The target is the probable transcriptional regulatory protein ISS78_08890.

Target sequence: MSGHSHWSRIKRAKAANDAKRGQQWSKLARRIIVAAKQGGGKADDNLTLRYAIEDAKAANMPNDTINRAVKKGTGELATQSYEEVVYEGYGPGGVAFLVECLTDNRNRTAAEMRKIFEKTGGQLGSAGCVAWMFQKKGSFLVSGEAGGEDALVELAVETGADDVKADGDDFEITCDVGAFSAVKQALADREIQTLSGELAMVPAGTVTVDADNARKVLNLMETLEDQDDVQKVYANFDIPDEVTAELPKQE

Starting minibinder sequence: MTAEELIRRIPDFVRASARRFVERGDFETFREGLKGYLEFFGVYPSEEELDELARRLWEEAAR

This is the structural model for those sequences.
Amino acid sequence: MSGHSHWSRIKRAKAANDAKRGQQWSKLARRIIVAAKQGGGKADDNLTLRYAIEDAKAANMPNDTINRAVKKGTGELATQSYEEVVYEGYGPGGVAFLVECLTDNRNRTAAEMRKIFEKTGGQLGSAGCVAWMFQKKGSFLVSGEAGGEDALVELAVETGADDVKADGDDFEITCDVGAFSAVKQALADREIQTLSGELAMVPAGTVTVDADNARKVLNLMETLEDQDDVQKVYANFDIPDEVTAELPKQE
Amino acid sequence: MTAEELIRRIPDFVRASARRFVERGDFETFREGLKGYLEFFGVYPSEEELDELARRLWEEAAR
């Protein structure tokens, strides 16, 4: 199972927990503010904003909270100025990490990132040190209960998706950024339930980890995701199925 | 360590990364990425050794 798929399942389980919902909404609000500032407040004319609003609605963010975030982005309401920053490094087992942030204090975030990597046995690197190993793509995790491989392959051909792969009992569809909206719409039109669907940094290849390094890598993922300035964490690890069975069930 | 010895130790995920840069014609970004990878793991080739390694991996990916 790829690290992206494995972490996506963990995040979905954690999102059901009320204790994490407030942080999730705060991060989504930052995404909406930044998207509206960059491309304007009309979702029909601003694809980045449309995706951010759709994700917020899927997370049950109230419409009034969404609307206030849009107004903060357009300048109708006052807000902090958020800066996009990307941190890069290596973690346990030589796994590459790419950390996307939205921060109102770059110096604080830089210090926090250095501390987190050092504490978990990793090392923060220079800008560009691992980004070359990743490519932005659409990634959808589809329940094996929601449809068969043949139906998903037909959808992928129709929409121009890149690949359909089995992922345990489920399937992963990957596509270019330009095809993301079409794949998302086609899944919705066919009422095919997705476990997740997002634009993600997908690695060109992966590092296979043993049980010990898998635990350490997942701990680093969680520690990064718990930091308020962090939006997304990507890593290039792969966990073999037999190693997955040895991991504690974490929630 | 010679470029010949280094090239045998380069993992598949690094080699996979080179192919995308070959397709774009962006040797310099690939070279800098390779340098960062080697330095992180404690390998410090000369600029000439790095150039040779990067070119050999590039040519391999181009075939």
């Amino acid at each position: 199972m790829s690290g992206h798929s494995h972490w996506s399942r963990i995040k979905r389980a954690k999102a059901a927990n009320d204790a994490k919902r407030g942080q999730q909404w705060s991060k989504l609000a930052r995404r909406i503010i930044v998207a509206a500032k960059q491309g304007g407040g009309k979702a029909d004319d601003n694809l980045t904003l449309r995706y951010a609003i759709e994700d917020a609605k899927a997370a049950n963010m109230p419409n009034d909270t969404i609307n206030r975030a849009v107004k903060k982005g357009t300048g109708e309401l006052a807000t902090q100025s958020y800066e996009e920053v990307v941190y890069e490094g290596y973690g346990p087992g030589g796994v590459a990490f790419l950390v996307e942030c939205l921060t109102d204090n770059r110096n604080r975030t830089a210090a926090e990132m250095r501390k987190i990597f050092e504490k978990t046995g990793g090392q923060l690197g220079s800008a560009g040190c691992v980004a070359w190993m990743f490519q932005k793509k659409g990634s959808f995790l589809v329940s094996g209960e929601a449809g068969g491989e043949d139906a998903l392959v037909e959808l992928a051909v129709e929409t121009g998706a890149d690949d359909v792969k089995a992922d345990g009992d489920d399937f992963e569809i990957t596509c270019d950024v330009g095809a993301f909206s079409a794949v998302k719409q086609a899944l919705a039109d066919r009422e095919i339930q997705t476990l997740s669907g997002e634009l993600a940094m997908v690695p060109a290849g992966t590092v296979t980890v043993d049980a010990d390094n898998a635990r350490k890598v997942l701990n680093l993922m969680e520690t990064l995701e718990d930091q308020d300035d962090v939006q997304k964490v990507y890593a290039n690890f792969d966990i073999p199925d037999e190693v997955t069975a040895e991991l504690p069930k974490q929630e | 360590m010679t470029a010949e010895e280094l090239i045998r130790r380069i993992p598949d995920f690094v080699r996979a990364s080179a192919r995308r840069f070959v397709e774009r014609g962006d040797f310099e970004t690939f070279r800098e990425g390779l340098k960062g990878y080697l330095e992180f793991f404690g390998v410090y080739p000369s600029e000439e050794e790095l150039d040779e390694l990067a070119r050999r991996l590039w040519e391999e990916a181009a075939r």

All structures and effects described here are computed predictions, not measurements, and real binding may differ.

## Round 1: S17T

S17T, in the binder's second helix, is predicted to be strongly beneficial. The starting design cannot be placed reliably on the target, whereas the mutant settles with Thr17 against the target's helical residues Trp132 and Met133. Threonine keeps serine's hydroxyl and adds a methyl group, which probably gives these nonpolar side chains a better surface to meet. S17T is carried forward.

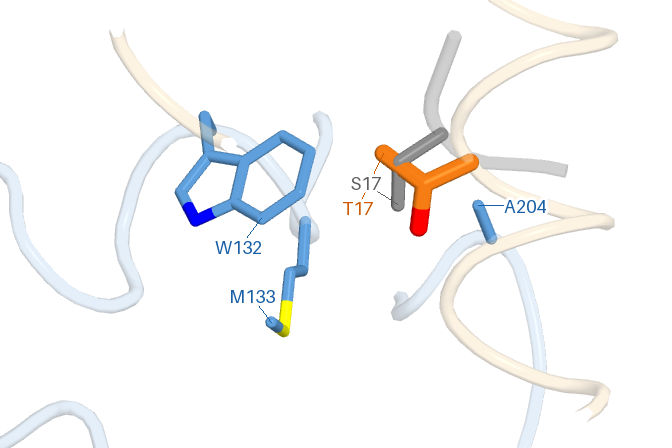
S17T, with the old side chain in gray, the new one in orange, and target Trp132, Met133 and Ala204 in blue. These views use one predicted model apiece and draw its polar contacts as dashes; the text goes by what most predictions agree on, which may be fewer bonds.

## Round 2: F13Y

F13Y, one turn earlier in the same helix, is expected to hurt relative to the best design so far. Both rings contact target Met133, Gly205, Thr206 and Val207, but in the mutant, binder Arg20 loses its hydrogen bond to the backbone of target Met133. The added hydroxyl may suit this largely nonpolar site poorly and nudge the helix. Phe13 stays.

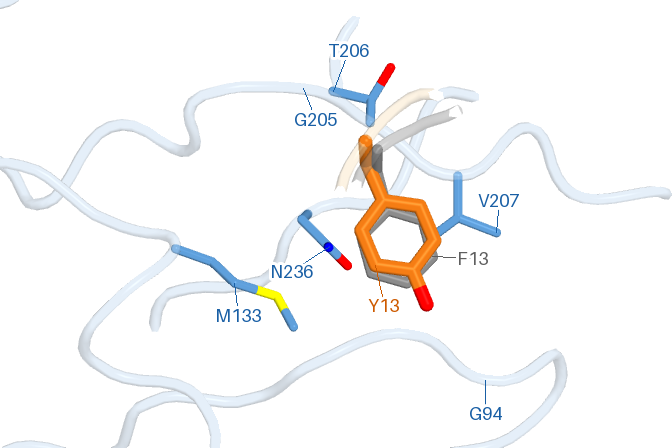
F13Y among target Met133, Gly205, Thr206 and Val207.

## Round 3: G33M

In the binder's third helix, G33M is predicted to destabilize the complex severely. Gly33 only grazes target Trp132, and with methionine the binder no longer has a dependable placement. There may be too little room here for a long side chain. The mutation is dropped.

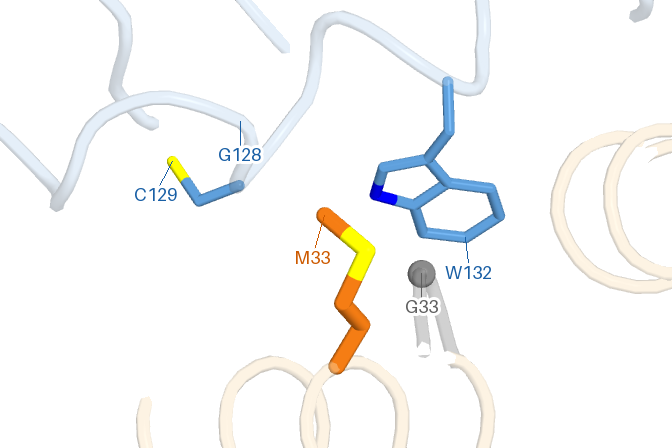
G33M beside target Gly128, Cys129 and Trp132.

## Round 4: A16I

The prediction for A16I, in the second helix, is strongly deleterious. Binder Ala16 rests against Ala204 in a target loop, while the isoleucine version has no clear binding arrangement. A bulky, branched side chain plausibly prevents the close approach that two alanines allow. Ala16 is kept.

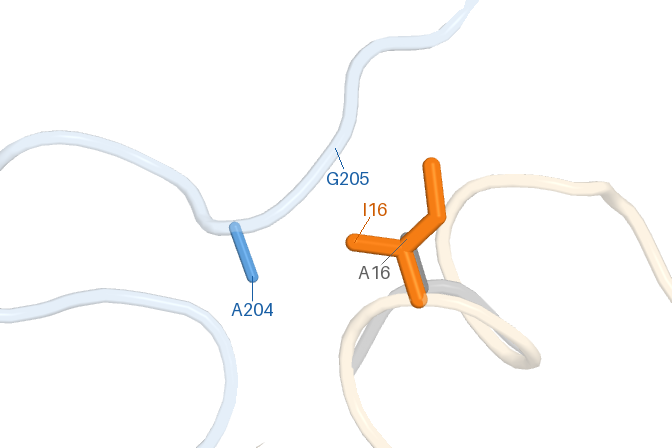
A16I next to target Ala204 and Gly205.

## Round 5: T17A

T17A is expected to hurt badly. Binder Thr17 touches target Trp132 and Met133, and trimming it to alanine leaves the binder's position uncertain, as it is with serine. Both smaller residues seem unable to fill this space, so threonine remains.

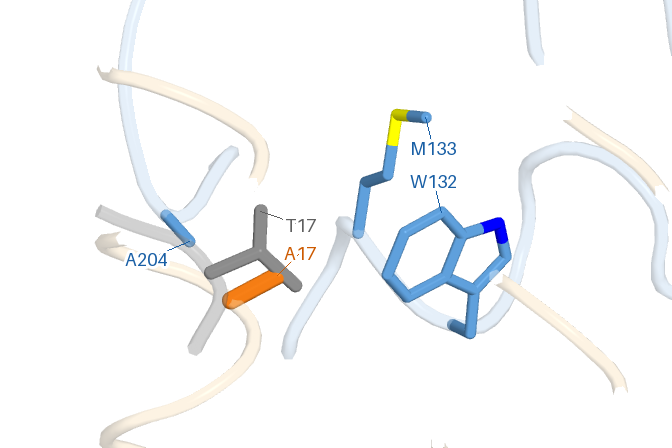
T17A with target Trp132, Met133 and Ala204.

## Round 6: R20H

R20H, in the second helix, is predicted to be harmful. Binder Arg20 hydrogen-bonds to the target backbone at Met133, Phe134 and Val202, and lies against target Gln135 and Ala204. His20 engages only Gln135, through a hydrogen bond and packing. Histidine is probably too small to span this patch, and it is not adopted.

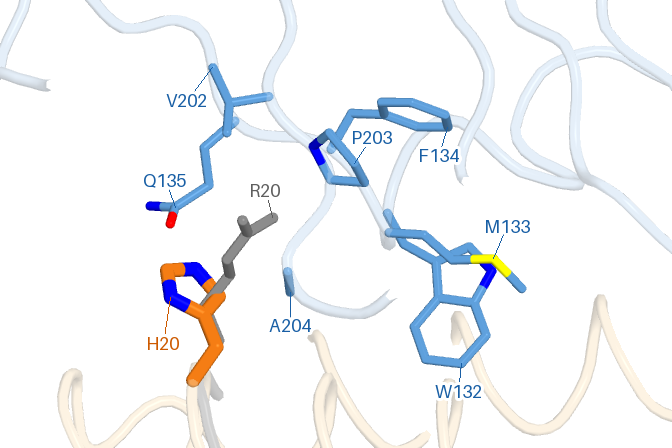
R20H near target Met133, Phe134, Gln135, Val202 and Ala204.

## Round 7: F41N

With F41N, in the third helix, the complex is predicted to be greatly destabilized. Binder Phe41 leans on Tyr90 in a target strand, and with asparagine no trustworthy arrangement of the two chains emerges. A small polar amide is likely a poor substitute for a ring beside this tyrosine. Phe41 stays.

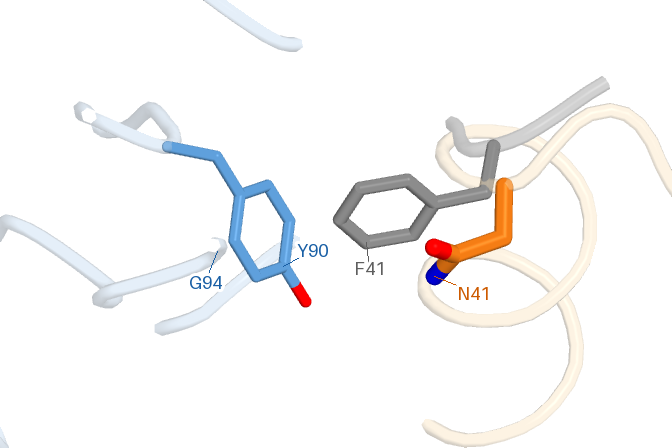
F41N alongside target Tyr90 and Gly94.

## Round 8: R20W

R20W is predicted to stabilize the complex. The binder gives up arginine's hydrogen bonds to the target backbone, but Trp20 keeps the contacts with target Gln135 and Ala204 and also lies against Phe134 and Pro203. The broad indole ring appears to cover enough surface to outweigh the lost bonds, which the smaller histidine ring apparently cannot do. The best design so far is now S17T+R20W.

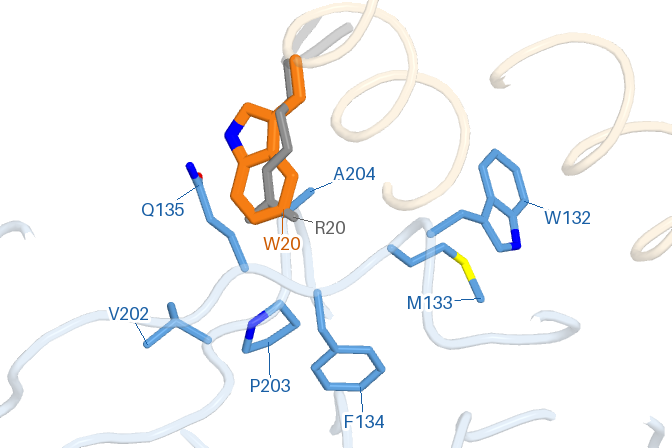
R20W with target Phe134, Gln135, Pro203 and Ala204.

## Round 9: G36K

G36K, in the third helix, is expected to help a great deal. Binder Gly36 has no consistent contact with the target, whereas Lys36 reaches Cys129 in a target loop. No salt bridge appears, so the gain may come from packing by lysine's long hydrocarbon stem, from a steadier helix once glycine is replaced, or from both. The best design so far becomes S17T+R20W+G36K.

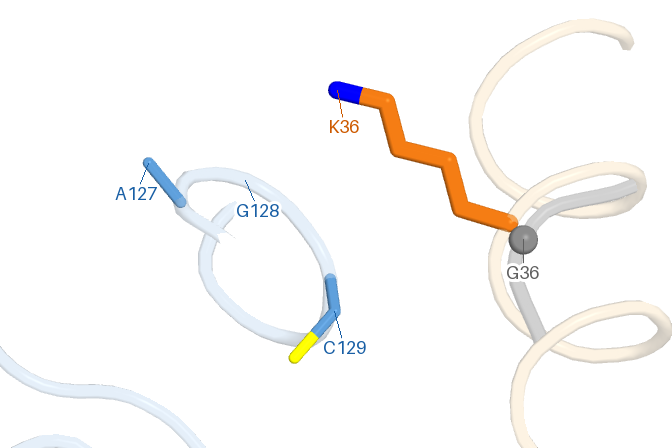
G36K beside target Ala127, Gly128 and Cys129.

## Round 10: F40L

One turn further along, F40L is predicted to be very harmful. Binder Phe40 contacts target Tyr90, Gln123 and Gly125. Leu40 keeps the first two, trades Gly125 for Cys129, and hydrogen-bonds to Gln123 through its own backbone.

Other contacts appear as well: the backbone of binder Gly33 hydrogen-bonds to target Trp132, binder Leu34 touches that same tryptophan, and binder Lys36 meets target Gly128. These gains do not explain the outcome, though the flat ring may simply fit better than leucine. Phe40 is retained.

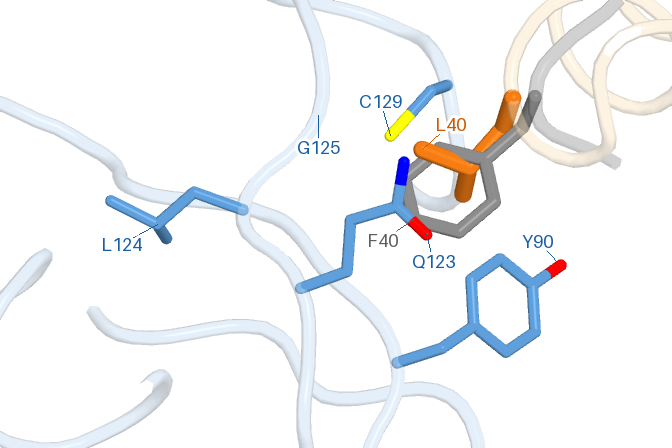
F40L among target Tyr90, Gln123, Gly125 and Cys129.

## Round 11: F13L

A strongly deleterious effect is predicted for F13L. Binder Leu13 still touches target Met133 and Gly205 but loses phenylalanine's contacts with Thr206 and Val207. A new contact between binder Tyr37 and target Trp132 does not compensate. Together with F13Y, this suggests that the site favors the reach of an aromatic ring without a polar tip. Phe13 stays.

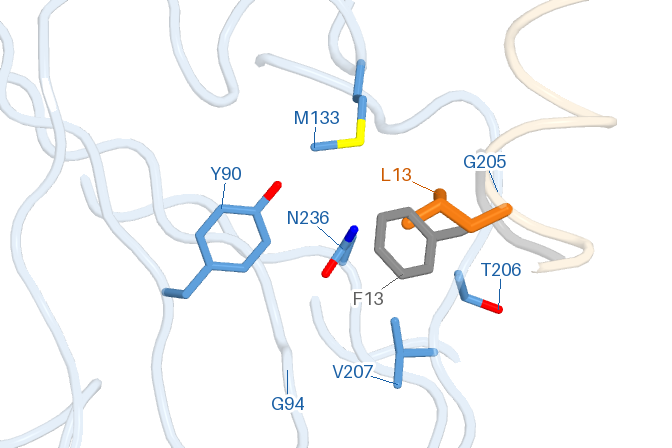
F13L near target Met133, Gly205, Thr206 and Val207.

## Round 12: T17M

T17M is predicted to destabilize the complex markedly. Methionine keeps threonine's contacts with target Trp132 and Met133 and adds Ala204. However, binder Phe13 loses target Gly205, and binder Trp20 loses target Pro203. The longer side chain may displace its neighbors on the helix, which would make threonine a good fit between too small and too large. The mutation is discarded.

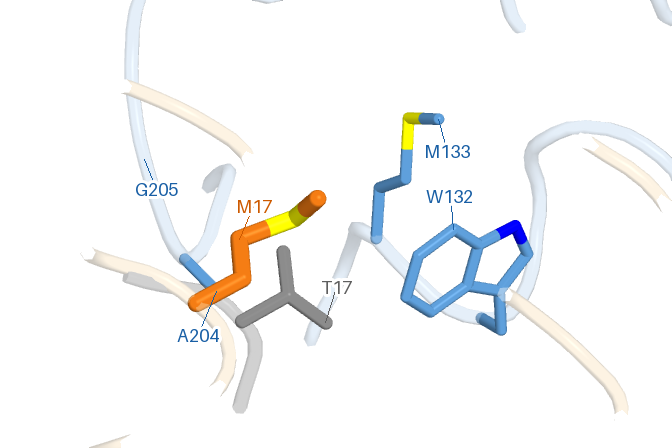
T17M with target Trp132, Met133, Ala204 and Gly205.

## Round 13: F41N

F41N, now made in a design that includes R20W and G36K, is again expected to hurt. Binder Asn41 loses the contact with target Tyr90 and finds no lasting replacement. The penalty is milder than in round 7 and the binder can still be placed, perhaps because the rest of the interface now offers more support. Phe41 is kept.

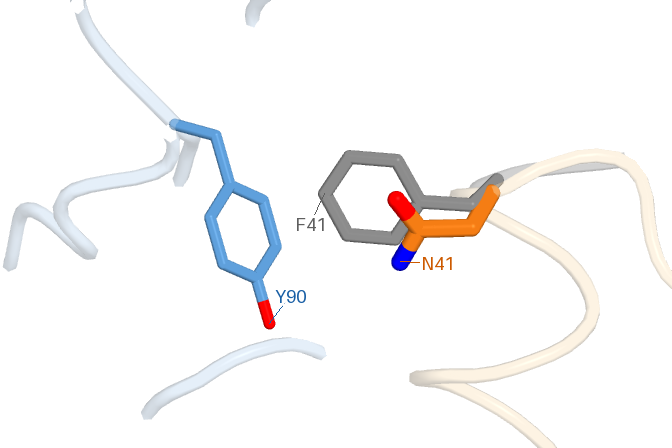
F41N next to target Tyr90.

## Round 14: F41W

F41W is predicted to be neutral. Binder Trp41 sits against target Tyr90, as phenylalanine does, and gains no other partner. Given the asparagine results, a large nonpolar ring seems to matter here, while extra size adds little. The best design so far is unchanged.

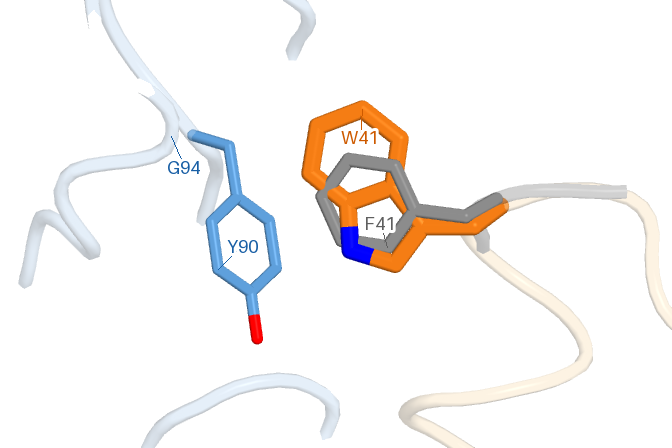
F41W beside target Tyr90 and Gly94.

## Round 15: R24K

In the second helix, R24K is predicted to be harmless but brings no gain. Binder Arg24 only brushes target Gln135, and Lys24 makes no persistent contact. The swap preserves the positive charge at the rim of the interface, which probably explains why little changes. Arg24 stays.

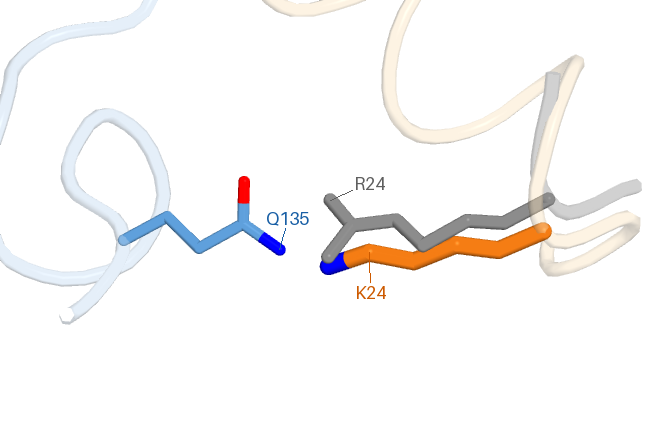
R24K near target Gln135.

## The resulting design

The best design overall is S17T+R20W+G36K. Together these mutations are predicted to be highly beneficial relative to the start, and the interface is modelled with confidence.

Final sequence: MTAEELIRRIPDFVRATARWFVERGDFETFREGLKKYLEFFGVYPSEEELDELARRLWEEAAR

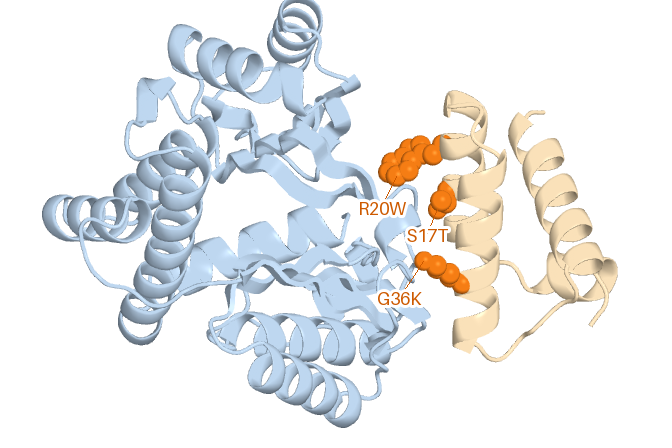
The whole final complex, with the target in pale blue, the binder in pale orange and the side chains of S17T+R20W+G36K as orange spheres.

## What the target favors

The predictions favor a largely nonpolar, aromatic face built from two binder helices. On the second helix, position 13 prefers phenylalanine, reaching target Met133 and the loop from Gly205 to Val207. Position 16 suits a small residue such as alanine against target Ala204, and position 17 suits threonine's intermediate size against target Trp132 and Met133. At position 20, tryptophan spread across target Phe134, Gln135, Pro203 and Ala204 is favored over hydrogen-bonding arginine.

On the third helix, the predictions favor lysine over glycine at position 36 beside target Cys129, phenylalanine at 40 against target Tyr90, Gln123 and Gly125, and phenylalanine or tryptophan at 41 against Tyr90. Binder Phe21 and Phe30 also contact target Trp132, and binder Tyr37 contacts target Tyr90, though no mutation tests these positions. Binder position 24 tolerates either arginine or lysine.

The binder changes predicted to be harmful, and so best avoided, are extra bulk at 16, 17 or 33, a smaller side chain at 17, histidine at 20, tyrosine at 13, leucine at 13 or 40, and asparagine at 41.